# Shaping a minibinder against a bacterial ATP-binding cassette domain

The target is a bacterial ATP-binding cassette domain-containing protein, from a family whose members typically use ATP to drive transport across membranes.

Target sequence: MSLLVIRDLVVRRGGKVVVDNLSLTLDAGRITSLIGPNGAGKSSLVLALGGVLPIESGVVELEGRSLAGKSPELIRAAGIAAVPEGHQVLSGLSVEDNLQAAGFQHSPRQIASIIDDVFGIFPELLERRNQKAGTMSGGQQQMLALGQALVARPKLILADEMSLGLAPLIVKRLMGVVAKLATQGTGILLIEQFTQIALQLANEVHVMARGRFRYSGVAQPLIDDPDILHKAYLA

The binder is a helical miniprotein of 80 residues.

Starting binder sequence: NKRERKILKEILKHLEIILKVYKHIKDEEIEDIKIPDIKLIPPEEIEKMSDEELRKMIPKYYISNMVVPILFKLLMEEDE

A model of the two together, with the target as the first chain:
Amino acid sequence: MSLLVIRDLVVRRGGKVVVDNLSLTLDAGRITSLIGPNGAGKSSLVLALGGVLPIESGVVELEGRSLAGKSPELIRAAGIAAVPEGHQVLSGLSVEDNLQAAGFQHSPRQIASIIDDVFGIFPELLERRNQKAGTMSGGQQQMLALGQALVARPKLILADEMSLGLAPLIVKRLMGVVAKLATQGTGILLIEQFTQIALQLANEVHVMARGRFRYSGVAQPLIDDPDILHKAYLA
Amino acid sequence: NKRERKILKEILKHLEIILKVYKHIKDEEIEDIKIPDIKLIPPEEIEKMSDEELRKMIPKYYISNMVVPILFKLLMEEDE
Repeated sequence: MSLLVIRDLVVRRGGKVVVDNLSLTLDAGRITSLIGPNGAGKSSLVLALGGVLPIESGVVELEGRSLAGKSPELIRAAGIAAVPEGHQVLSGLSVEDNLQAAGFQHSPRQIASIIDDVFGIFPELLERRNQKAGTMSGGQQQMLALGQALVARPKLILADEMSLGLAPLIVKRLMGVVAKLATQGTGILLIEQFTQIALQLANEVHVMARGRFRYSGVAQPLIDDPDILHKAYLA
Repeated sequence: NKRERKILKEILKHLEIILKVYKHIKDEEIEDIKIPDIKLIPPEEIEKMSDEELRKMIPKYYISNMVVPILFKLLMEEDE
């Protein structure tokens, strides 16, 4: 059964159609990668799924329930968590207090257990649980940003270029966590500038340009023939 | 409680910085983005909030703080 169903989605911003009659299905336990040039509509899609940009028309359903018109808070409570680029942490708070803030929907007993699970995934954060987040490296801050999303107990993670600007070893670490979360049943929409990583992890790939998909399918053809990807970017 | 007040104060500190940049951009380009009404709350008012008020306010402000980096990315895409 599909986790997220998008049918004929139109999103408009400032009079301009930025997502143009787009359809997409995301499945639990699978990684779908979204790649494409800047200005293609990738972030507009994320904002629409997050309840920030209104949906002009089309259907967006999580587990058969419409997300149309729901506030960002309700969408997060329904199971969609975004991980933005830029190491977004509350810099004056400890690692643990960042996770507490992200778990606002849970009871104190539930959040304590969930935070322990996050520390199991990221021992680096456990070691620094009382450290102010702002004093950590950018890679450690991005681990905390992913941890904040995990505290929401998400059904679907929107990873919006979360690896940008990070050293290759840190990128590999984060993508290993993403892959493990997928094997455990979490749906993943992975938006990345590192096309090779996005292609290597993906069960399905979409190339987006000018508000539309120009390629949809498995990653292997794009890996085998770079001209397919190049033509999709230019279409 | 004391932790919740600390959390809300820090979220509002981050939002203050972000909103200064956002207001500049919004005046020029972004009129249809659905962001919750964001009013900065003075620290003295936060000290007076009940636990119920804190639990109501933290989710709203936390989510607002998460949204703005995506908005900046969207604006950078349009400039290119």

The site spans several target loops and helices. The binder's helix 1 lies along target residues L90 to A101, while its helix 4 runs from the target's F104 past P84 and V52 toward R13. All structures here are computed, and each change in binding reflects a prediction about the variant's interface, with nothing measured. Every swap is made in the best design so far and compared with it.

## Helix 1 and helix 4

What happens when R3Q removes a positive charge near the start of the binder's helix 1?

Result: The swap is predicted to be tolerated, and the starting design stays in place. The arginine forms a salt bridge with the target's D97 and rests against Q100. Glutamine keeps the Q100 contact and hydrogen-bonds to D97, so a neutral polar partner appears to be enough.

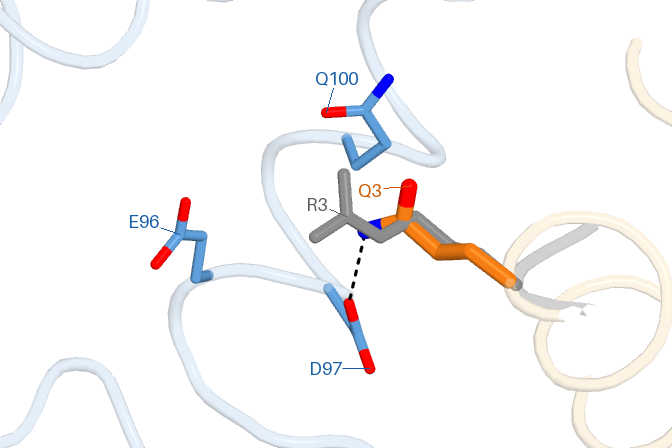
R3Q beside target residues E96, D97 and Q100, with the old side chain gray, the new one orange and the target's residues blue. In every panel, a dashed line is a polar contact in that particular model; some don't hold up in repeat predictions, and the text doesn't count them.

How does the binder fare with E10D, which keeps the charge but shortens the side chain?

Result: This variant is predicted to destabilize the complex and is set aside. Glutamate lies across the target's L90, G92 and L93 and hydrogen-bonds to the G92 backbone. Aspartate reaches only L93, and the binder's K6 and I7 lose touch with that leucine. Charge alone is evidently insufficient, and reach probably matters.

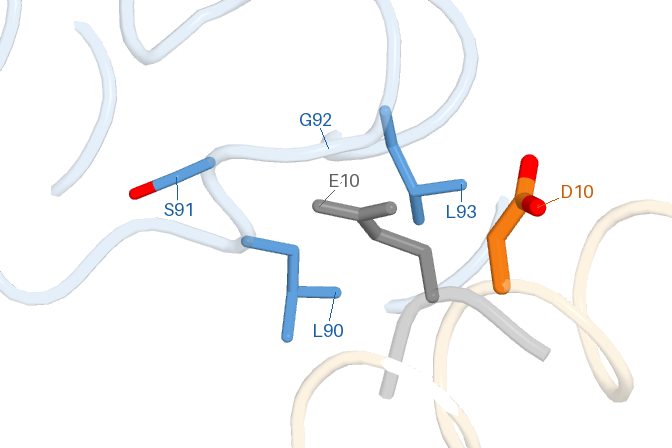
E10D with target residues L90, S91, G92 and L93.

What follows when Y62F takes the hydroxyl off an aromatic ring in the binder's helix 4?

Result: The change is predicted to be damaging, so tyrosine stays. It sits among the target's L90, A101, A102 and F104 and hydrogen-bonds to Q148. Phenylalanine keeps most of that packing and touches Q148, but loses the hydrogen bond and the L90 contact. The hydroxyl likely anchors the ring by satisfying a polar group in a mostly nonpolar pocket.

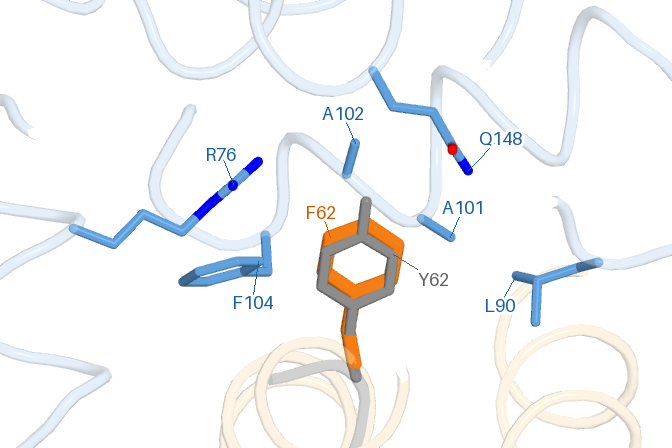
Y62F among target residues R76, L90, A101, A102, F104 and Q148.

What does I7A do by trimming a branched side chain in helix 1 to a methyl group?

Result: A less stable complex is predicted, and the swap is dropped. Isoleucine fills the space between the target's L93, Q100 and A101, whereas alanine only grazes L93 and A101. The salt bridge from the binder's K6 to the target's D97 also disappears. The likely cost is an underfilled hydrophobic patch.

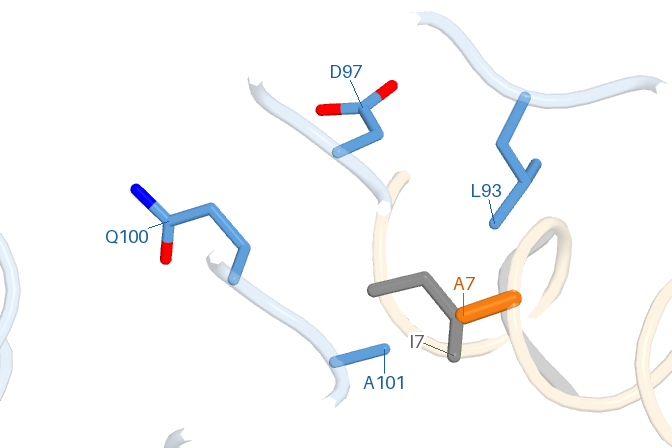
I7A with target residues L93, D97, Q100 and A101.

What comes of L74Q, which puts a polar side chain toward the end of helix 4?

Result: Glutamine is predicted to be tolerated, without displacing the starting design. Leucine leans on the target's R13. Glutamine hydrogen-bonds to R13 and S44 and also touches L47. These extra contacts bring no clear gain, perhaps because new hydrogen bonds only repay the cost of taking polar groups out of water.

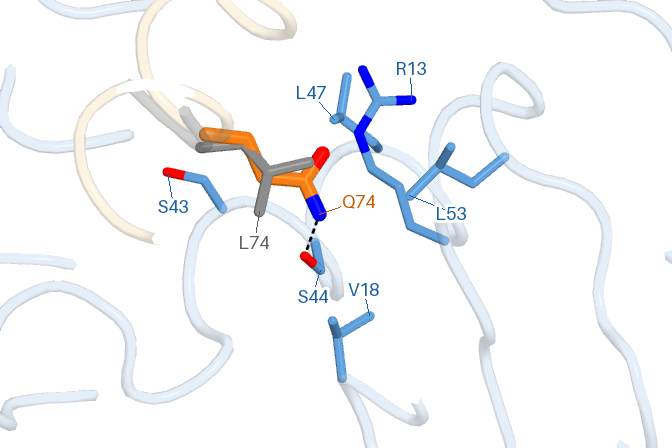
L74Q near target residues R13, V18, S43, S44, L47 and L53.

## The binder's central loop

How does the complex respond to D32P, which places a rigid proline in a binder loop?

Result: Predicted stability is essentially unchanged, and the swap is not kept. Aspartate touches the target's R13 and hydrogen-bonds to the G14 backbone, while proline makes no lasting contact. Contacts with the target's F104 also reshuffle elsewhere. The aspartate's interactions seem dispensable.

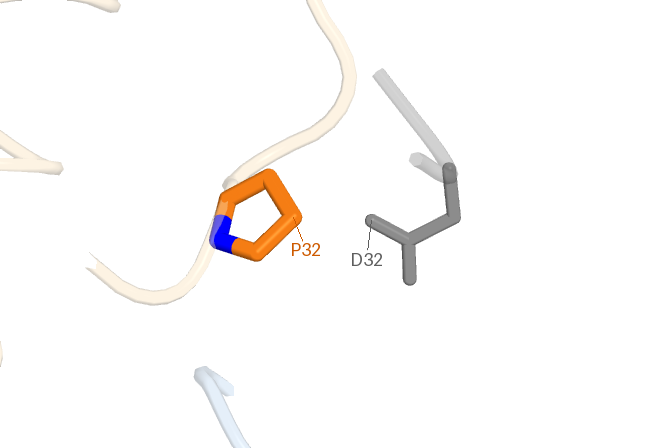
D32P, with the old binder laid onto the new pose and no target residue close enough to be drawn.

Two positions along, what is the effect of exchanging lysine for a short amide in K34N?

Result: This swap is predicted to stabilize the complex, and the variant becomes the best design so far. Lysine has no steady partner. Asparagine hydrogen-bonds to the backbone of the target's G51 and nestles against V52, and its own backbone pairs with that of V52. The binder's P36 now meets the target's P72 and E73, and its D32 forms a salt bridge with R13. Fastening the loop to exposed target backbone plausibly outweighs the hydrogen bonds lost to the target's S91 and G14.

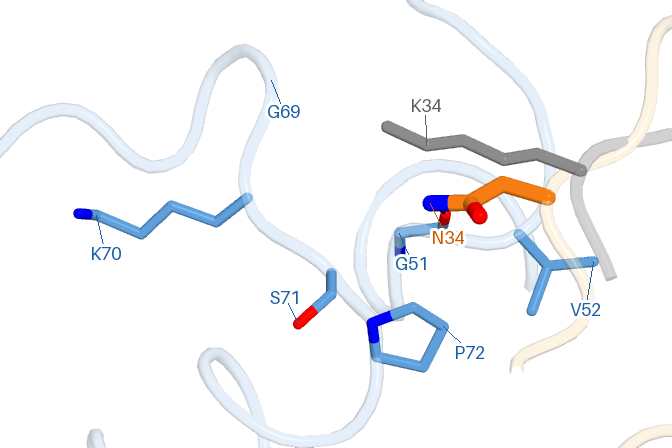
K34N with target residues G51, V52, G69, K70, S71 and P72.

## Helix 1 along the target's L90 loop

What happens when I11K introduces a positive charge midway along helix 1?

Result: The variant is predicted to be severely damaging and is discarded. Isoleucine presses against the target's L90. With lysine, no reliable bound arrangement emerges, so its contacts cannot be described. A reasonable inference is that a charge is costly against this nonpolar surface, though it could also disturb the binder's own packing.

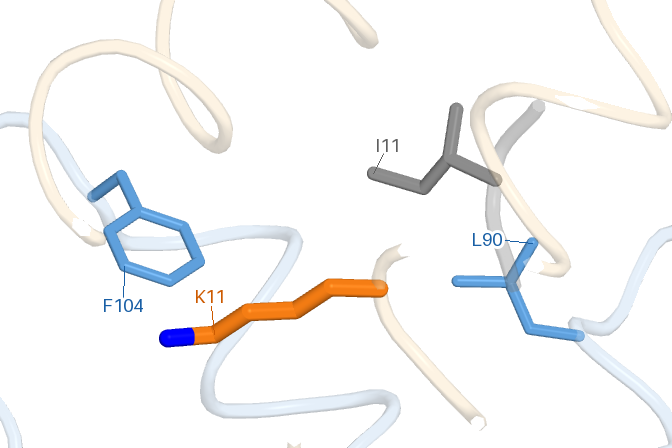
I11K laid onto the earlier design's pose, with target residues L90 and F104.

One helical turn on, how does the larger ring of H14Y fare?

Result: Tyrosine is predicted to destabilize the complex greatly, so histidine remains. In the best design so far, histidine touches the target's L90. Tyrosine retains that contact, adds S91, and hydrogen-bonds to the backbone of S91 and G92. Some contacts from the binder's D32 and P36 vanish, but the contacts do not readily explain so large a drop. A richer local network is no guarantee of a better design.

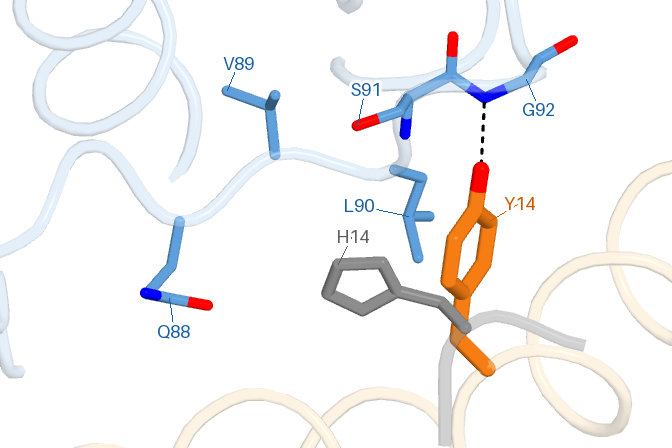
H14Y beside target residues Q88, V89, L90, S91 and G92.

What does E10H do by putting a ring where the binder has an acid?

Result: Heavy damage is predicted, and glutamate is retained. At this stage it lies against the target's G92 and L93. Histidine touches both and L90 as well, but the binder's H14 loses L90, and its D32 and I33 lose R13 and V52. Since aspartate also fares worse, the position may need glutamate's combination of length, flexibility and charge.

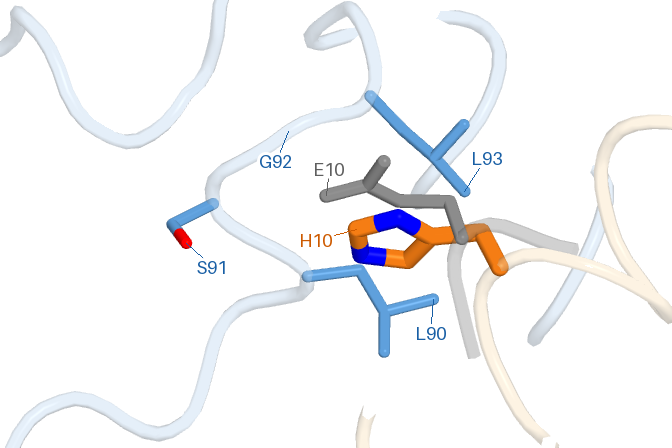
E10H with target residues L90, S91, G92 and L93.

## Around the target's R13

What results from L75E, which places an acid on helix 4 near the target's arginine?

Result: The swap is predicted to be tolerated but is not carried forward. Leucine only brushes the target's R13, and glutamate finds no steady partner, so a nearby opposite charge does not ensure a salt bridge. The D32 and P36 contacts that vanish with H14Y vanish here too, which suggests that they contribute little.

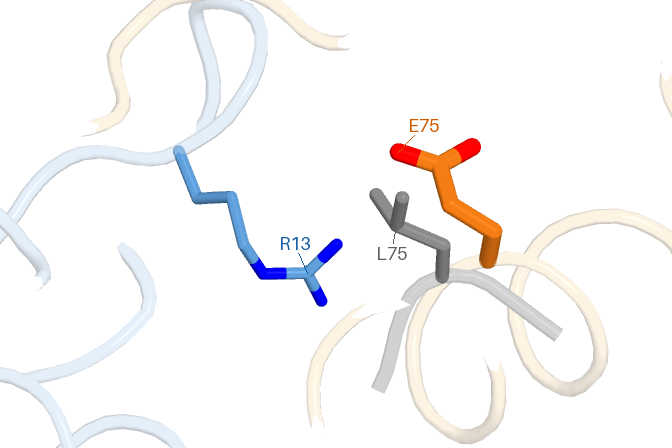
L75E near target residue R13.

Back in the binder's loop, what happens when I33F exchanges a branched side chain for an aromatic one?

Result: Phenylalanine is predicted to be advantageous and joins N34 in the best design so far. Isoleucine contacts the target's V52 and L53. The ring holds both and extends to R13, although the binder's D32 gives up its salt bridge there. A broad, flat side chain probably covers this patch better, and aromatic rings generally sit well against arginine.

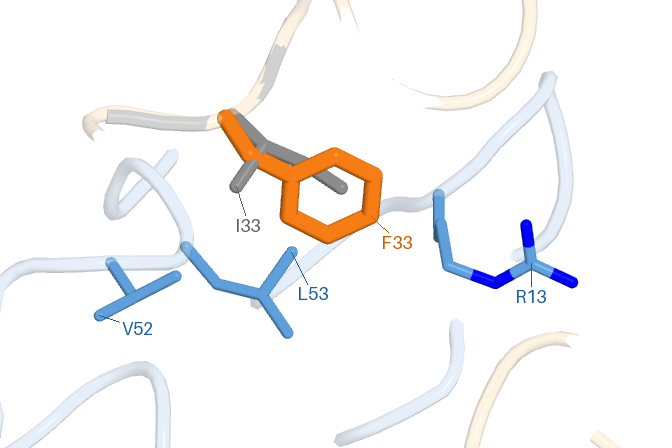
I33F with target residues R13, V52 and L53.

## The helices from the target's F104 to V52

What does E4Y do by adding an aromatic ring near the start of helix 1?

Result: The prediction is neutral, and glutamate stays. It has no lasting target contact, whereas tyrosine reaches the target's F104, as does the binder's R55. Meanwhile the binder's Y62 loses F104, and its I7 loses Q100. The variant seems to redistribute packing without improving it.

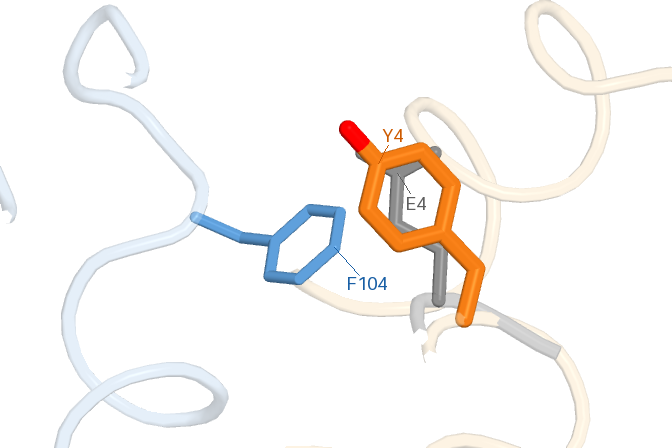
E4Y beside target residue F104.

How does N65W fare, placing the largest side chain in the middle of helix 4?

Result: The complex is predicted to be stabilized, and W65 is carried into the best design so far. Asparagine scarcely reaches the target's L90. Tryptophan spreads over Q88, V89 and L90, with a backbone hydrogen bond to Q88. The binder's H14 also regains its hydrogen bonds to the target's S91. The indole likely fills unused space, helping both helices settle against the same target loop.

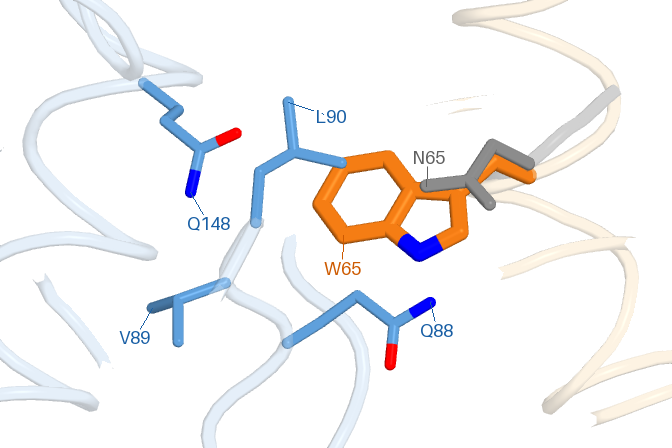
N65W with target residues Q88, V89, L90 and Q148.

What follows when P59N replaces a proline earlier in helix 4?

Result: This change is predicted to be tolerated, with no gain to keep. Proline rests on the target's F104, while asparagine only skims E73 and Q105. The binder's Y62 and I63 also leave F104, but its E4 and I7 pick it up. That target ring appears to accept several arrangements of partners.

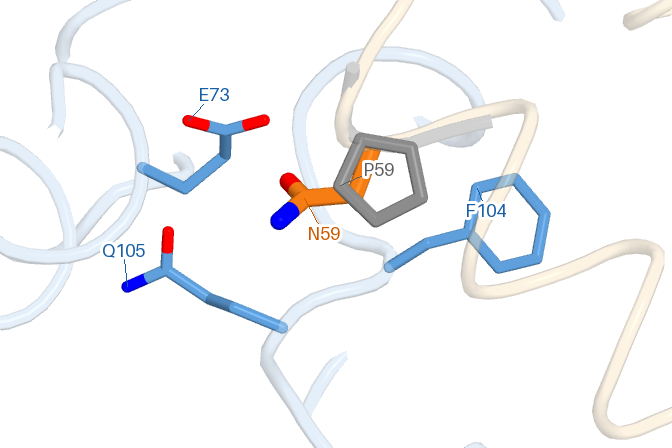
P59N near target residues E73, F104 and Q105.

What happens when I7H sets a polar ring into helix 1?

Result: Histidine is predicted to be strongly destabilizing and is rejected. Isoleucine fits against the target's L93, Q100 and A101, but the variant yields no trustworthy placement on the target. Together with I7A, this suggests that the spot needs both sufficient bulk and nonpolar character.

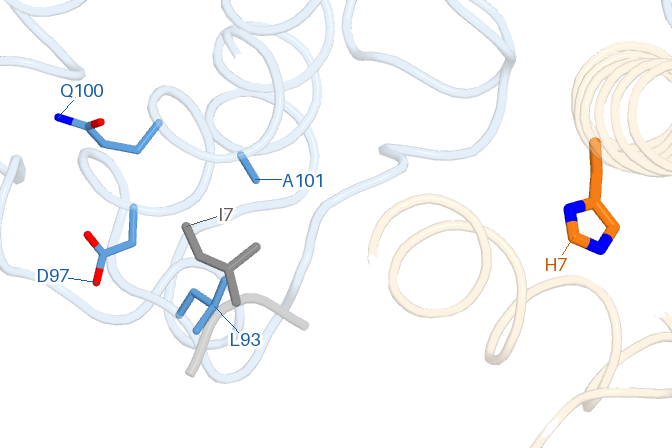
I7H laid onto the earlier design's pose, with target residues L93, D97, Q100 and A101.

What is the effect of V67M, which lengthens a hydrophobic side chain in helix 4?

Result: Methionine is predicted to be tolerated, and valine is kept. Valine touches the target's V52, and methionine adds L47 and A82. There seems to be room for a longer chain, though its flexibility may offset the extra packing.

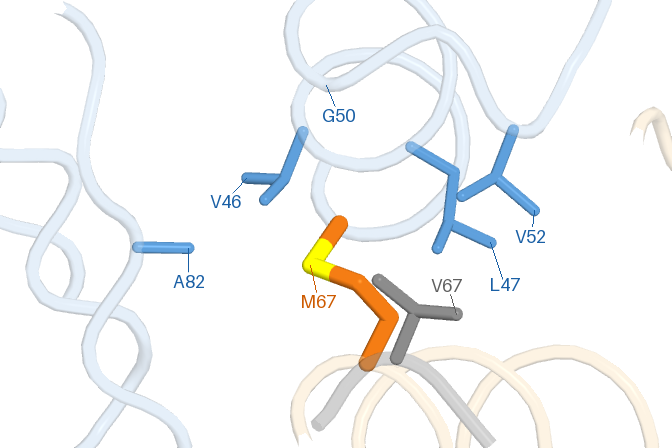
V67M with target residues V46, L47, G50, V52 and A82.

## What the target wants from a binder

The best design overall carries I33F, K34N and N65W. Its modelled interface is confident, and it is predicted to form a far more stable complex than the starting design.

Final binder sequence: NKRERKILKEILKHLEIILKVYKHIKDEEIEDFNIPDIKLIPPEEIEKMSDEELRKMIPKYYISWMVVPILFKLLMEEDE

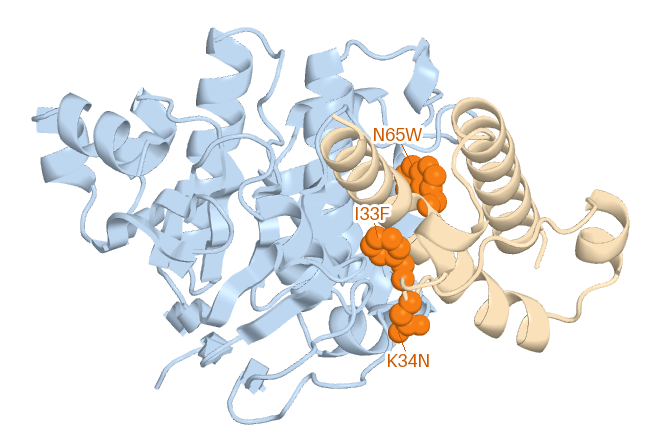
The whole final complex, with the target pale blue, the binder pale orange and the side chains that differ from the start as orange spheres.

The predictions favor a close fit around the target's Q88 to L93 loop and the neighboring A101. On the binder, that means nonpolar bulk at I7 and I11, a long acidic side chain at E10, and histidine over tyrosine at position 14. From helix 4, they favor W65 spread across that target loop and Y62 with its hydroxyl bonded to the target's Q148.

They also favor a second foothold at the target's G51 to L53. Here the binder's loop supplies an aromatic ring at F33 and a short amide at N34 that bonds to target backbone.

Binder positions 3, 4, 32, 59, 67, 74 and 75 accept the swaps tried with little predicted effect. The changes to avoid are shrinking I7, putting polar or charged groups at I7 or I11, replacing E10 with aspartate or histidine, enlarging H14 to tyrosine, and removing the Y62 hydroxyl. Extra contacts alone are a poor guide, since several variants add them with no predicted benefit.